The target is large ribosomal subunit protein uL22 from the Microgenomates group: MEIRAYQKSLRISPRKMQLVADSVRRLPPQQALTQLRFMGKRGARLLAKVFKQAISNATNNLGLSPATLTIKHIHVEEGPTMKRWQPVSRGRGHEILKRSTHIKLILESKEPRGNKLNRKVEKANIKENKEPAEKKK

The starting design is an 83-residue minibinder: GGFPVEDDELSEEENIETMRELRAEIRRVRNSPDKASLREFLRLFENYLNEVRELMERGEPSEEFLRVFRMLEADIRDLRRRA

The predicted pose of the binder on its target:
């Protein structure tokens, strides 16, 4: 099962966001969220919001356990680049580029949707197996 | 306001908030029986603290920033003893 979160036009360069994404790509999603919150970079703070949304959707809307989640993909895409003129001392100016980034996060879970239902089936199987054994004694 | 930041860096106010959030996270994890997880968190938190020290060298942090920073340093030192 896949859980997706998408954010457009984040005010950070794709290169800087890619470095942030690479630093957490191999972590469990909850651990990645914690690391991103405390990296002290704007890109990390922005990516943390995407993780928080995906994890919350998985837990609150789909009933998945956070422990069953893994990171499938962090897609870092180039967004629009805006050109800005910045004045400096003595009437001089220079062009600066205001880059942006699109992020697509895909989490994956082994656990099927409807975690409560699977738990009932598991309990029934355990009860059935034990009842025959106890009656022989 | 006390130090310059680049476009992709957090403001002084955002760093104060981040430090406060980190202190709360330390309180959440410090009693974990999983020592490997504590060491992983510790590496993360110490890396952040080093980044803040570099930011502080760029200018003059506010007294609130310094107060929260000192409290965070103490919390990380305590967490290190637990790991």
């Amino acid at each position: 099962m896949e859980i997706r979160a998408y954010q457009k036009s984040l005010r950070i360069s794709p290169r800087k966001m890619q470095l942030v994404a690479d630093s957490v790509r191999r972590l469990p999603p909850q651990q990645a969220l914690t690391q991103l919150r405390f990296m002290g970079k704007r890109g990390a703070r922005l990516l943390a919001k995407v993780f928080k949304q995906a994890i919350s959707n998985a837990t609150n809307n789909l009933g998945l356990s956070p422990a069953t989640l893994t990171i499938k993909h962090i897609h870092v895409e180039e967004g629009p680049t805006m050109k800005r003129w910045q004045p400096v001392s003595r009437g001089r100016g220079h062009e600066i580029l205001k880059r942006s980034t699109h992020i697509k996060l895909i989490l994956e879970s082994k656990e099927p949707r409807g975690n409560k239902l699977n738990r009932k089936v598991e309990k029934a199987n355990i009860k059935e197996n034990k009842e025959p054994a106890e009656k022989k004694k | 306001g006390g130090f310059p930041v680049e476009d992709d860096e957090l403001s002084e106010e955002e760093n104060i908030e981040t430090m406060r959030e980190l202190r709360a996270e330390i309180r959440r994890v410090r009693n974990s029986p999983d020592k490997a997880s504590l060491r992983e968190f510790l590496r993360l938190f110490e890396n952040y603290l080093n980044e803040v020290r570099e930011l502080m060298e760029r200018g003059e942090p506010s007294e609130e920033f310094l107060r929260v920073f000192r409290m965070l340093e103490a919390d990380i030192r305590d967490l290190r003893r637990r790991a």

The site on the target includes Q31, T34, Q35, R37 and F38 along a helix, a loop of M39, G40 and K41, and the helical residues K16, R42 and R45. It thus combines positive charges with an aromatic ring and polar groups. Structures and outcomes alike are computed: a model's assessment of the interface decides each ranking, and nothing is measured.

Problem: How does E51→H, in the binder's second helix, compare with the starting design?

Solution: It ranks far higher and becomes the best design so far. E51 has no lasting contact with the target, whereas H51 rests against target G40 and hydrogen-bonds to its backbone. Glycine leaves its backbone accessible, and the histidine ring probably suits this spot because it can lie close while offering a hydrogen bond.

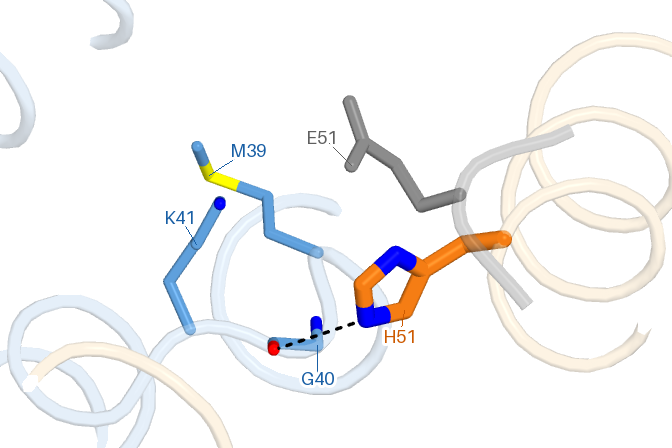
E51→H beside target M39, G40 and K41, with the old side chain in gray, the new one in orange and target residues in blue. Throughout, dashed lines are the polar contacts of just the one model drawn; the text follows the consensus of the predictions, so the two can differ.

Problem: With H51 in place, what does E9→A do in the loop before the binder's first helix?

Solution: It is predicted to destabilize the complex greatly and is dropped. Glutamate and alanine make the same backbone hydrogen bond to target R42, so the contacts do not explain the result. Losing a negative charge near a basic patch is one possible cause.

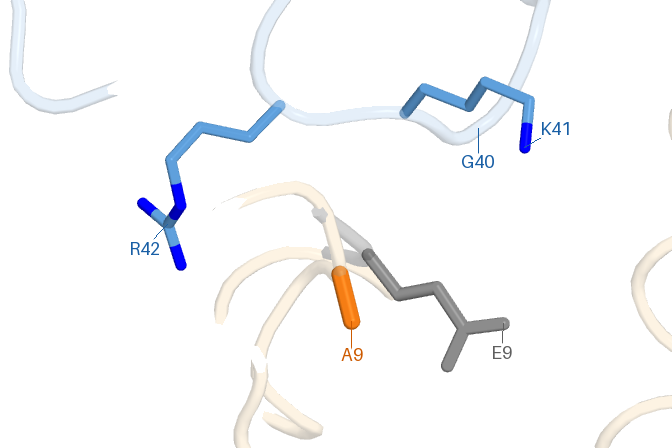
E9→A near target G40, K41 and R42.

Problem: Where does a mutant rank that combines D8→E and L10→A in the binder's loop with H51→Y in helix 2?

Solution: Far lower than the best design so far. In that design, D8 touches target K16, forms a salt bridge with target K41 and shares a backbone hydrogen bond with target R42. L10 lies against target G40, K41 and R45, while H51 bonds to target G40. The mutant cannot be placed reliably on the target, so its contacts are unknown, and no single mutation can be blamed.

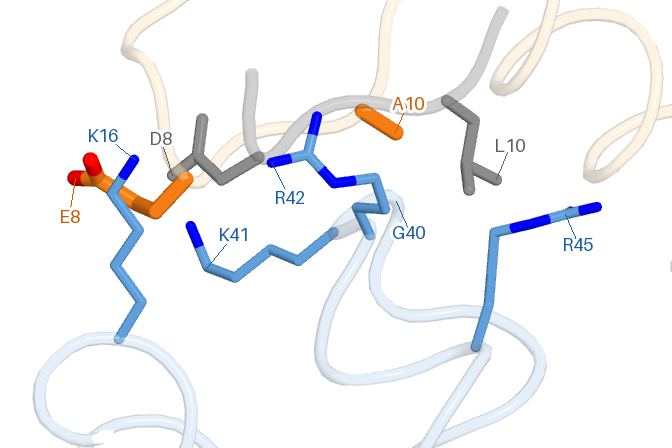
D8→E and L10→A with target K16, G40, K41, R42 and R45.

Problem: What follows from E14→P in the binder's first helix?

Solution: A large destabilization is predicted, and E14 stays. The glutamate pairs with target R42 and leans on target R45, while the mutant has no dependable docked position. Proline removes the charge and lacks a backbone amide hydrogen, so it may disturb the helix as well as these contacts.

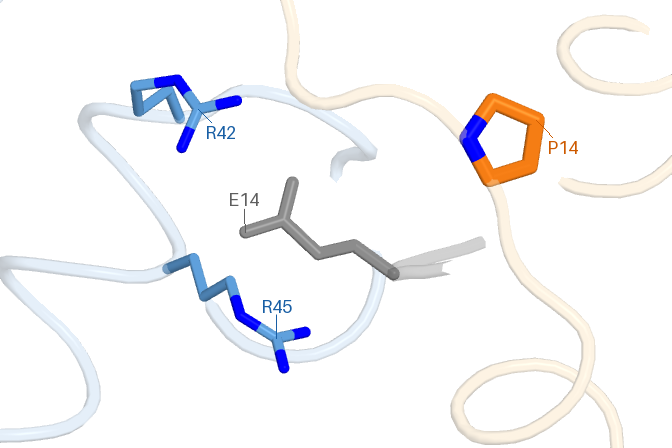
E14→P, with the mutant laid onto the earlier design's pose, beside target R42 and R45.

Problem: How does the binder's loop mutation D8→Q fare?

Solution: The mutant ranks lower and is set aside. Q8 keeps the contact with target K16 and the backbone hydrogen bond with target R42, but loses the salt bridge to target K41. Since the other contacts survive, the negative charge probably matters here.

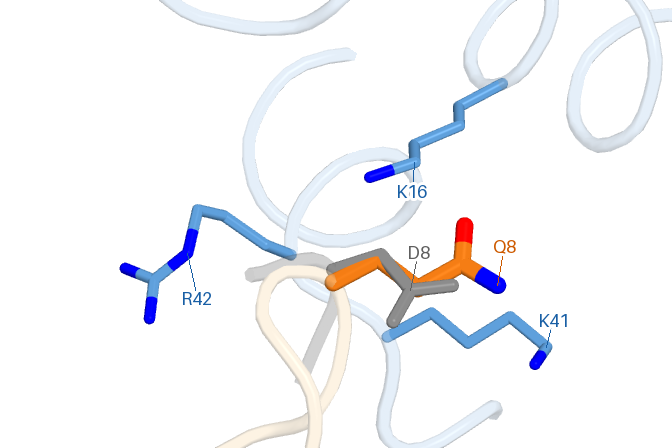
D8→Q among target K16, K41 and R42.

Problem: What is the combined effect of the binder mutations L10→R in the loop, E25→D in helix 1 and F41→M in helix 2?

Solution: Together they rank far lower, and none is kept. R10 still touches target G40 and R45 and adds hydrogen bonds to the target backbone at L36, R37, G40 and K41. D25 retains the salt bridge to target R37 but leaves target F38, and M41 only grazes target T34, where F41 sits snugly. Elsewhere, E14 loses its salt bridge to target R42, and L44 parts from target T34. The new hydrogen bonds apparently cannot repay these losses, though each mutation's share is unknown.

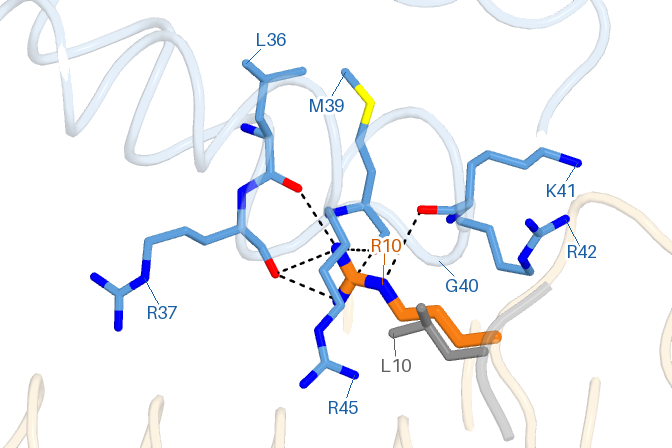
L10→R with target L36, R37, G40, K41, R45 and their neighbors.

Problem: Suppose the binder takes D7→E in the loop, V29→I in helix 1 and H51→N in helix 2. What happens?

Solution: The complex is predicted to be much less stable, so the best design so far stands. Position 7 only brushes target K16 and R42 either way, and position 29 has no lasting contact before or after. N51 gives up histidine's hold on target G40, and E25 slips off target F38. The loss at position 51 is a plausible cause, given the result of E51→H, but this mutant does not isolate it.

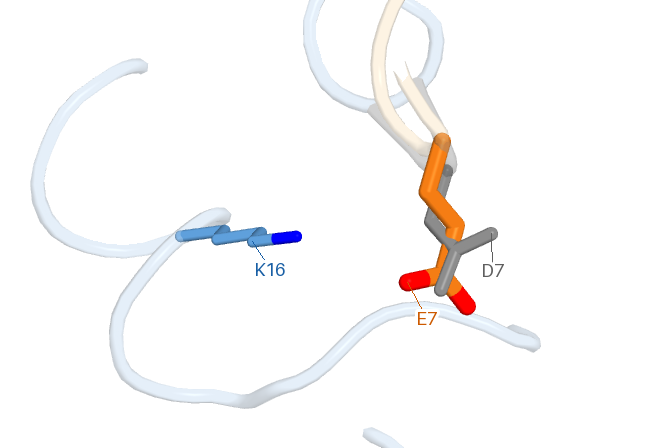
D7→E beside target K16.

Problem: How does the binder respond to L44→K and Y48→F in helix 2, together with L66→R in helix 3?

Solution: It ranks far lower, and the mutations are discarded. Beforehand, L44 sits against target T34 and Q35, Y48 lies on target F38 and G40, and L66 has no regular partner on the target. Afterward, the binder's placement is too uncertain to read. Replacing leucines with positive residues could repel this basic site or disturb the binder's fold, and the lost tyrosine hydroxyl may also count.

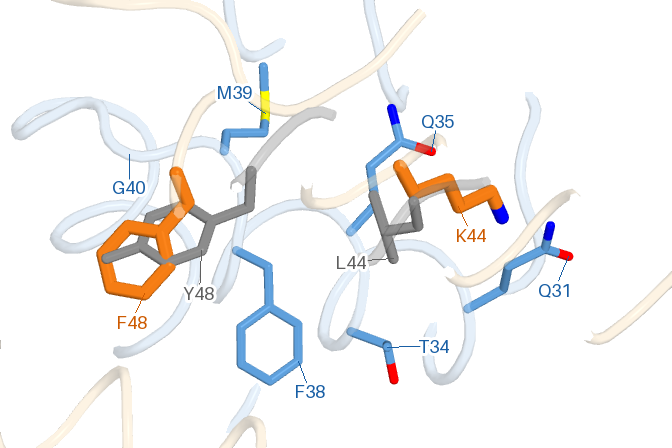
L44→K and Y48→F with target Q31, T34, Q35, F38, M39 and G40.

Problem: What does L44→Y do on its own in the binder's second helix?

Solution: It is predicted to destabilize the complex strongly and is not retained. Y44 stays on target Q35 and gains a hydrogen bond to target Q31, but loses leucine's contact with target T34. E14 also stops leaning on target R45. The ring may be too bulky to let the surfaces settle together.

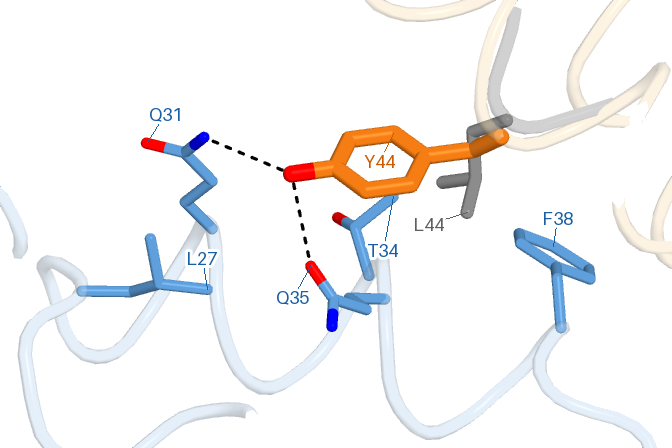
L44→Y near target L27, Q31, T34, Q35 and F38.

Problem: Where does F45→I, also in the binder's second helix, rank?

Solution: About level with the best design so far, which keeps F45. The phenylalanine touches target F38, whereas isoleucine makes no lasting contact. That contact seems dispensable, perhaps because binder L22, E25 and Y48 also surround the target's ring.

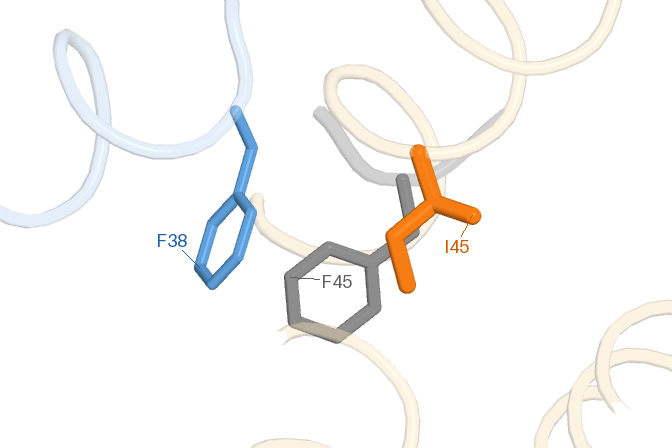
F45→I beside target F38.

Problem: What comes of combining S11→E in the binder's loop, L22→A in helix 1 and E40→F in helix 2?

Solution: The mutant ranks higher, and all three mutations are carried forward. F40 lies against target Q31 and T34, where E40 has no lasting contact. A22 still touches target F38, and E11 loses serine's faint contact with target R42. Elsewhere, E14 gains a salt bridge to target R45 and E21 meets target F38, although binder R28 approaches the like charge of target R37. The added aromatic surface may help, but credit belongs to the set.

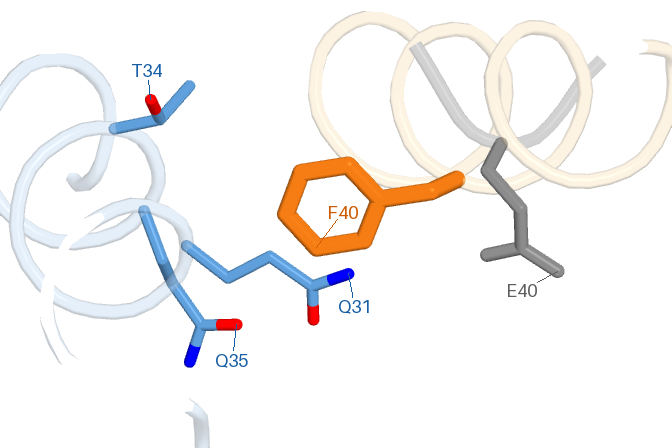
E40→F with target Q31, T34 and Q35.

Problem: On this new background, how does E14→F in the binder's first helix fare?

Solution: It ranks far lower and is dropped. F14 keeps neither the packing nor the salt bridge with target R45, and the binder shifts. D8 loses its backbone hydrogen bond with target R42, and L10 leaves target G40. New contacts, E25 with target T34 and F40 with target L27, evidently do not compensate, nor does separating binder R28 from target R37. A large nonpolar ring seems a poor substitute for a polar partner here.

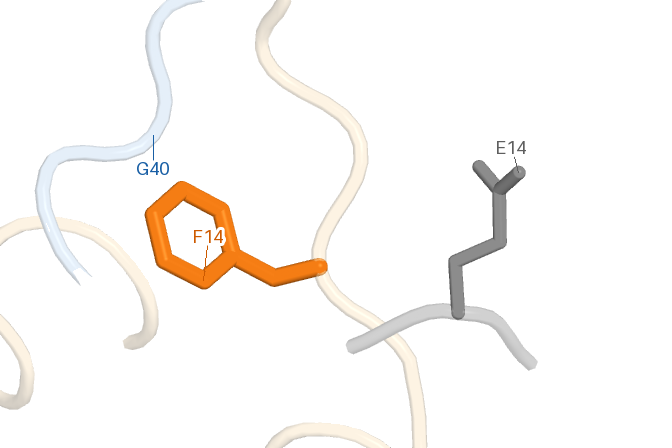
E14→F, with the old binder laid onto the new pose and target G40 drawn.

Problem: What does the loop mutation D8→Q do now that the binder carries E11, A22 and F40?

Solution: This time the predicted destabilization is large, and D8 stays. Here the aspartate forms salt bridges with target K16 and K41, besides its backbone bond with target R42. Q8 holds none of these, and the binder moves: F40 leaves target T34, Y48 leaves target G40, and H51 loses its hydrogen bond. This suggests that D8 helps position the whole binder, and that a mutation's cost depends on its background.

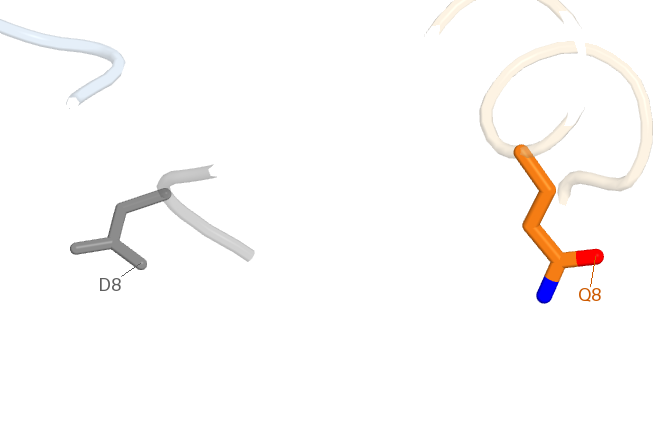
D8→Q, with the old binder laid onto the new pose and no target residue close enough to draw.

Problem: How does E14→N, in the binder's first helix, compare with the best design so far?

Solution: The ranking is essentially unchanged, and E14 is kept. N14 still rests on target R45, with a hydrogen bond in place of the salt bridge. Read alongside proline and phenylalanine, this suggests that position 14 needs a polar partner for arginine, though not necessarily a charged one.

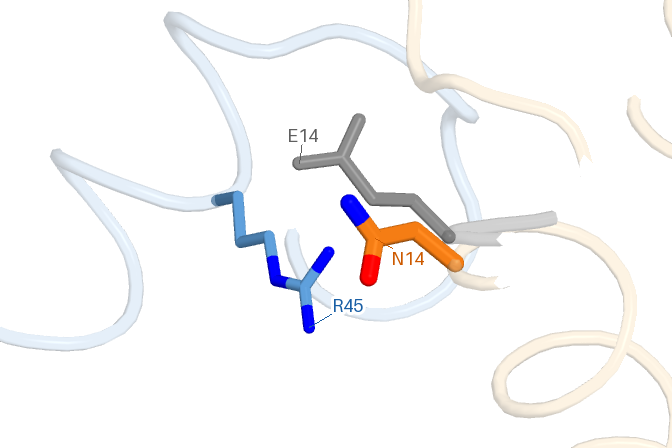
E14→N beside target R45.

Problem: What is the effect of L44→V in the binder's second helix?

Solution: It is predicted to stabilize the complex and is carried forward. In this background L44 touches target T34, Q35 and F38, and valine keeps the latter two. Farther away, D7 gains a salt bridge with target K16, and L10 a backbone hydrogen bond with target G40. The smaller side chain may let the binder seat more closely, which would fit the poor showing of tyrosine.

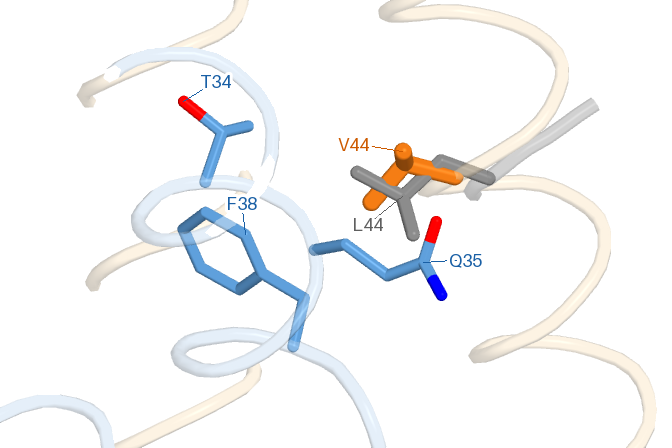
L44→V with target T34, Q35 and F38.

Problem: With V44 in place, where does D7→S in the binder's loop rank?

Solution: It roughly ties with the best design so far, so D7 remains. Serine replaces the salt bridge to target K16 with a hydrogen bond. A neutral polar contact appears sufficient here, unlike at neighboring position 8.

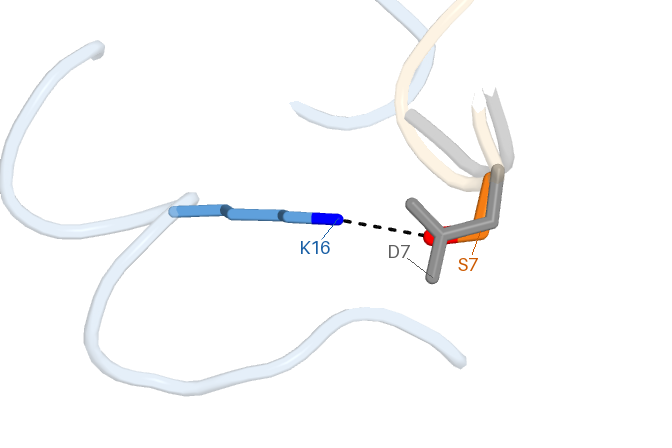
D7→S beside target K16.

The best design overall carries S11→E, L22→A, E40→F, L44→V and E51→H. It ranks far higher than the start, and its interface is predicted with confidence. Its sequence is: GGFPVEDDELEEEENIETMREARAEIRRVRNSPDKASLRFFLRVFENYLNHVRELMERGEPSEEFLRVFRMLEADIRDLRRRA

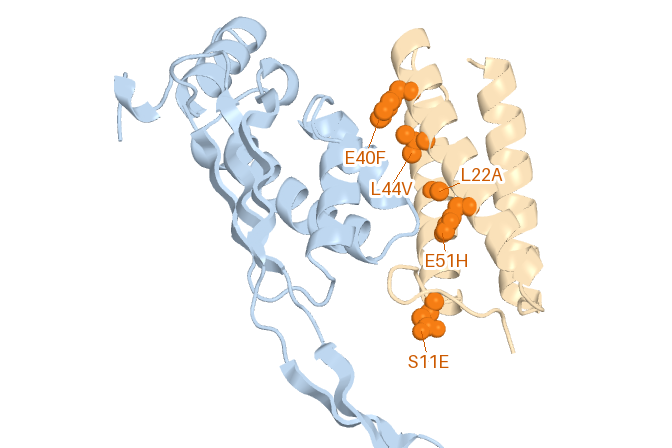
The whole final complex, with the target in pale blue, the binder in pale orange and side chains that differ from the start as orange spheres.

The predictions favor a binder that meets the target's K16, K41, R42 and R45 with an acidic loop and a polar start to helix 1. Binder position 8 does best as aspartate, and position 9 prefers glutamate to alanine. Positions 7 and 14 accept an acid or a neutral hydrogen-bonding residue, serine and asparagine respectively. Binder L10 lies along the target's loop, though its contribution is never tested alone.

At target G40, the predictions favor histidine at binder position 51, with Y48 alongside. Against target Q35 and F38, they favor a compact hydrophobic residue, valine, at position 44. Binder F40 and F41 cover target T34, while A22 and E25 flank target F38, but the evidence for these comes only from combined mutations. Position 45 tolerates isoleucine.

The predictions disfavor neutralizing binder positions 8 or 9, placing proline or phenylalanine at 14, and putting a bulky ring at 44. Mutants that add lysine or arginine also rank far lower, although they carry other mutations too. Extra hydrogen bonds appear to be a poor trade when they come at the cost of existing packing.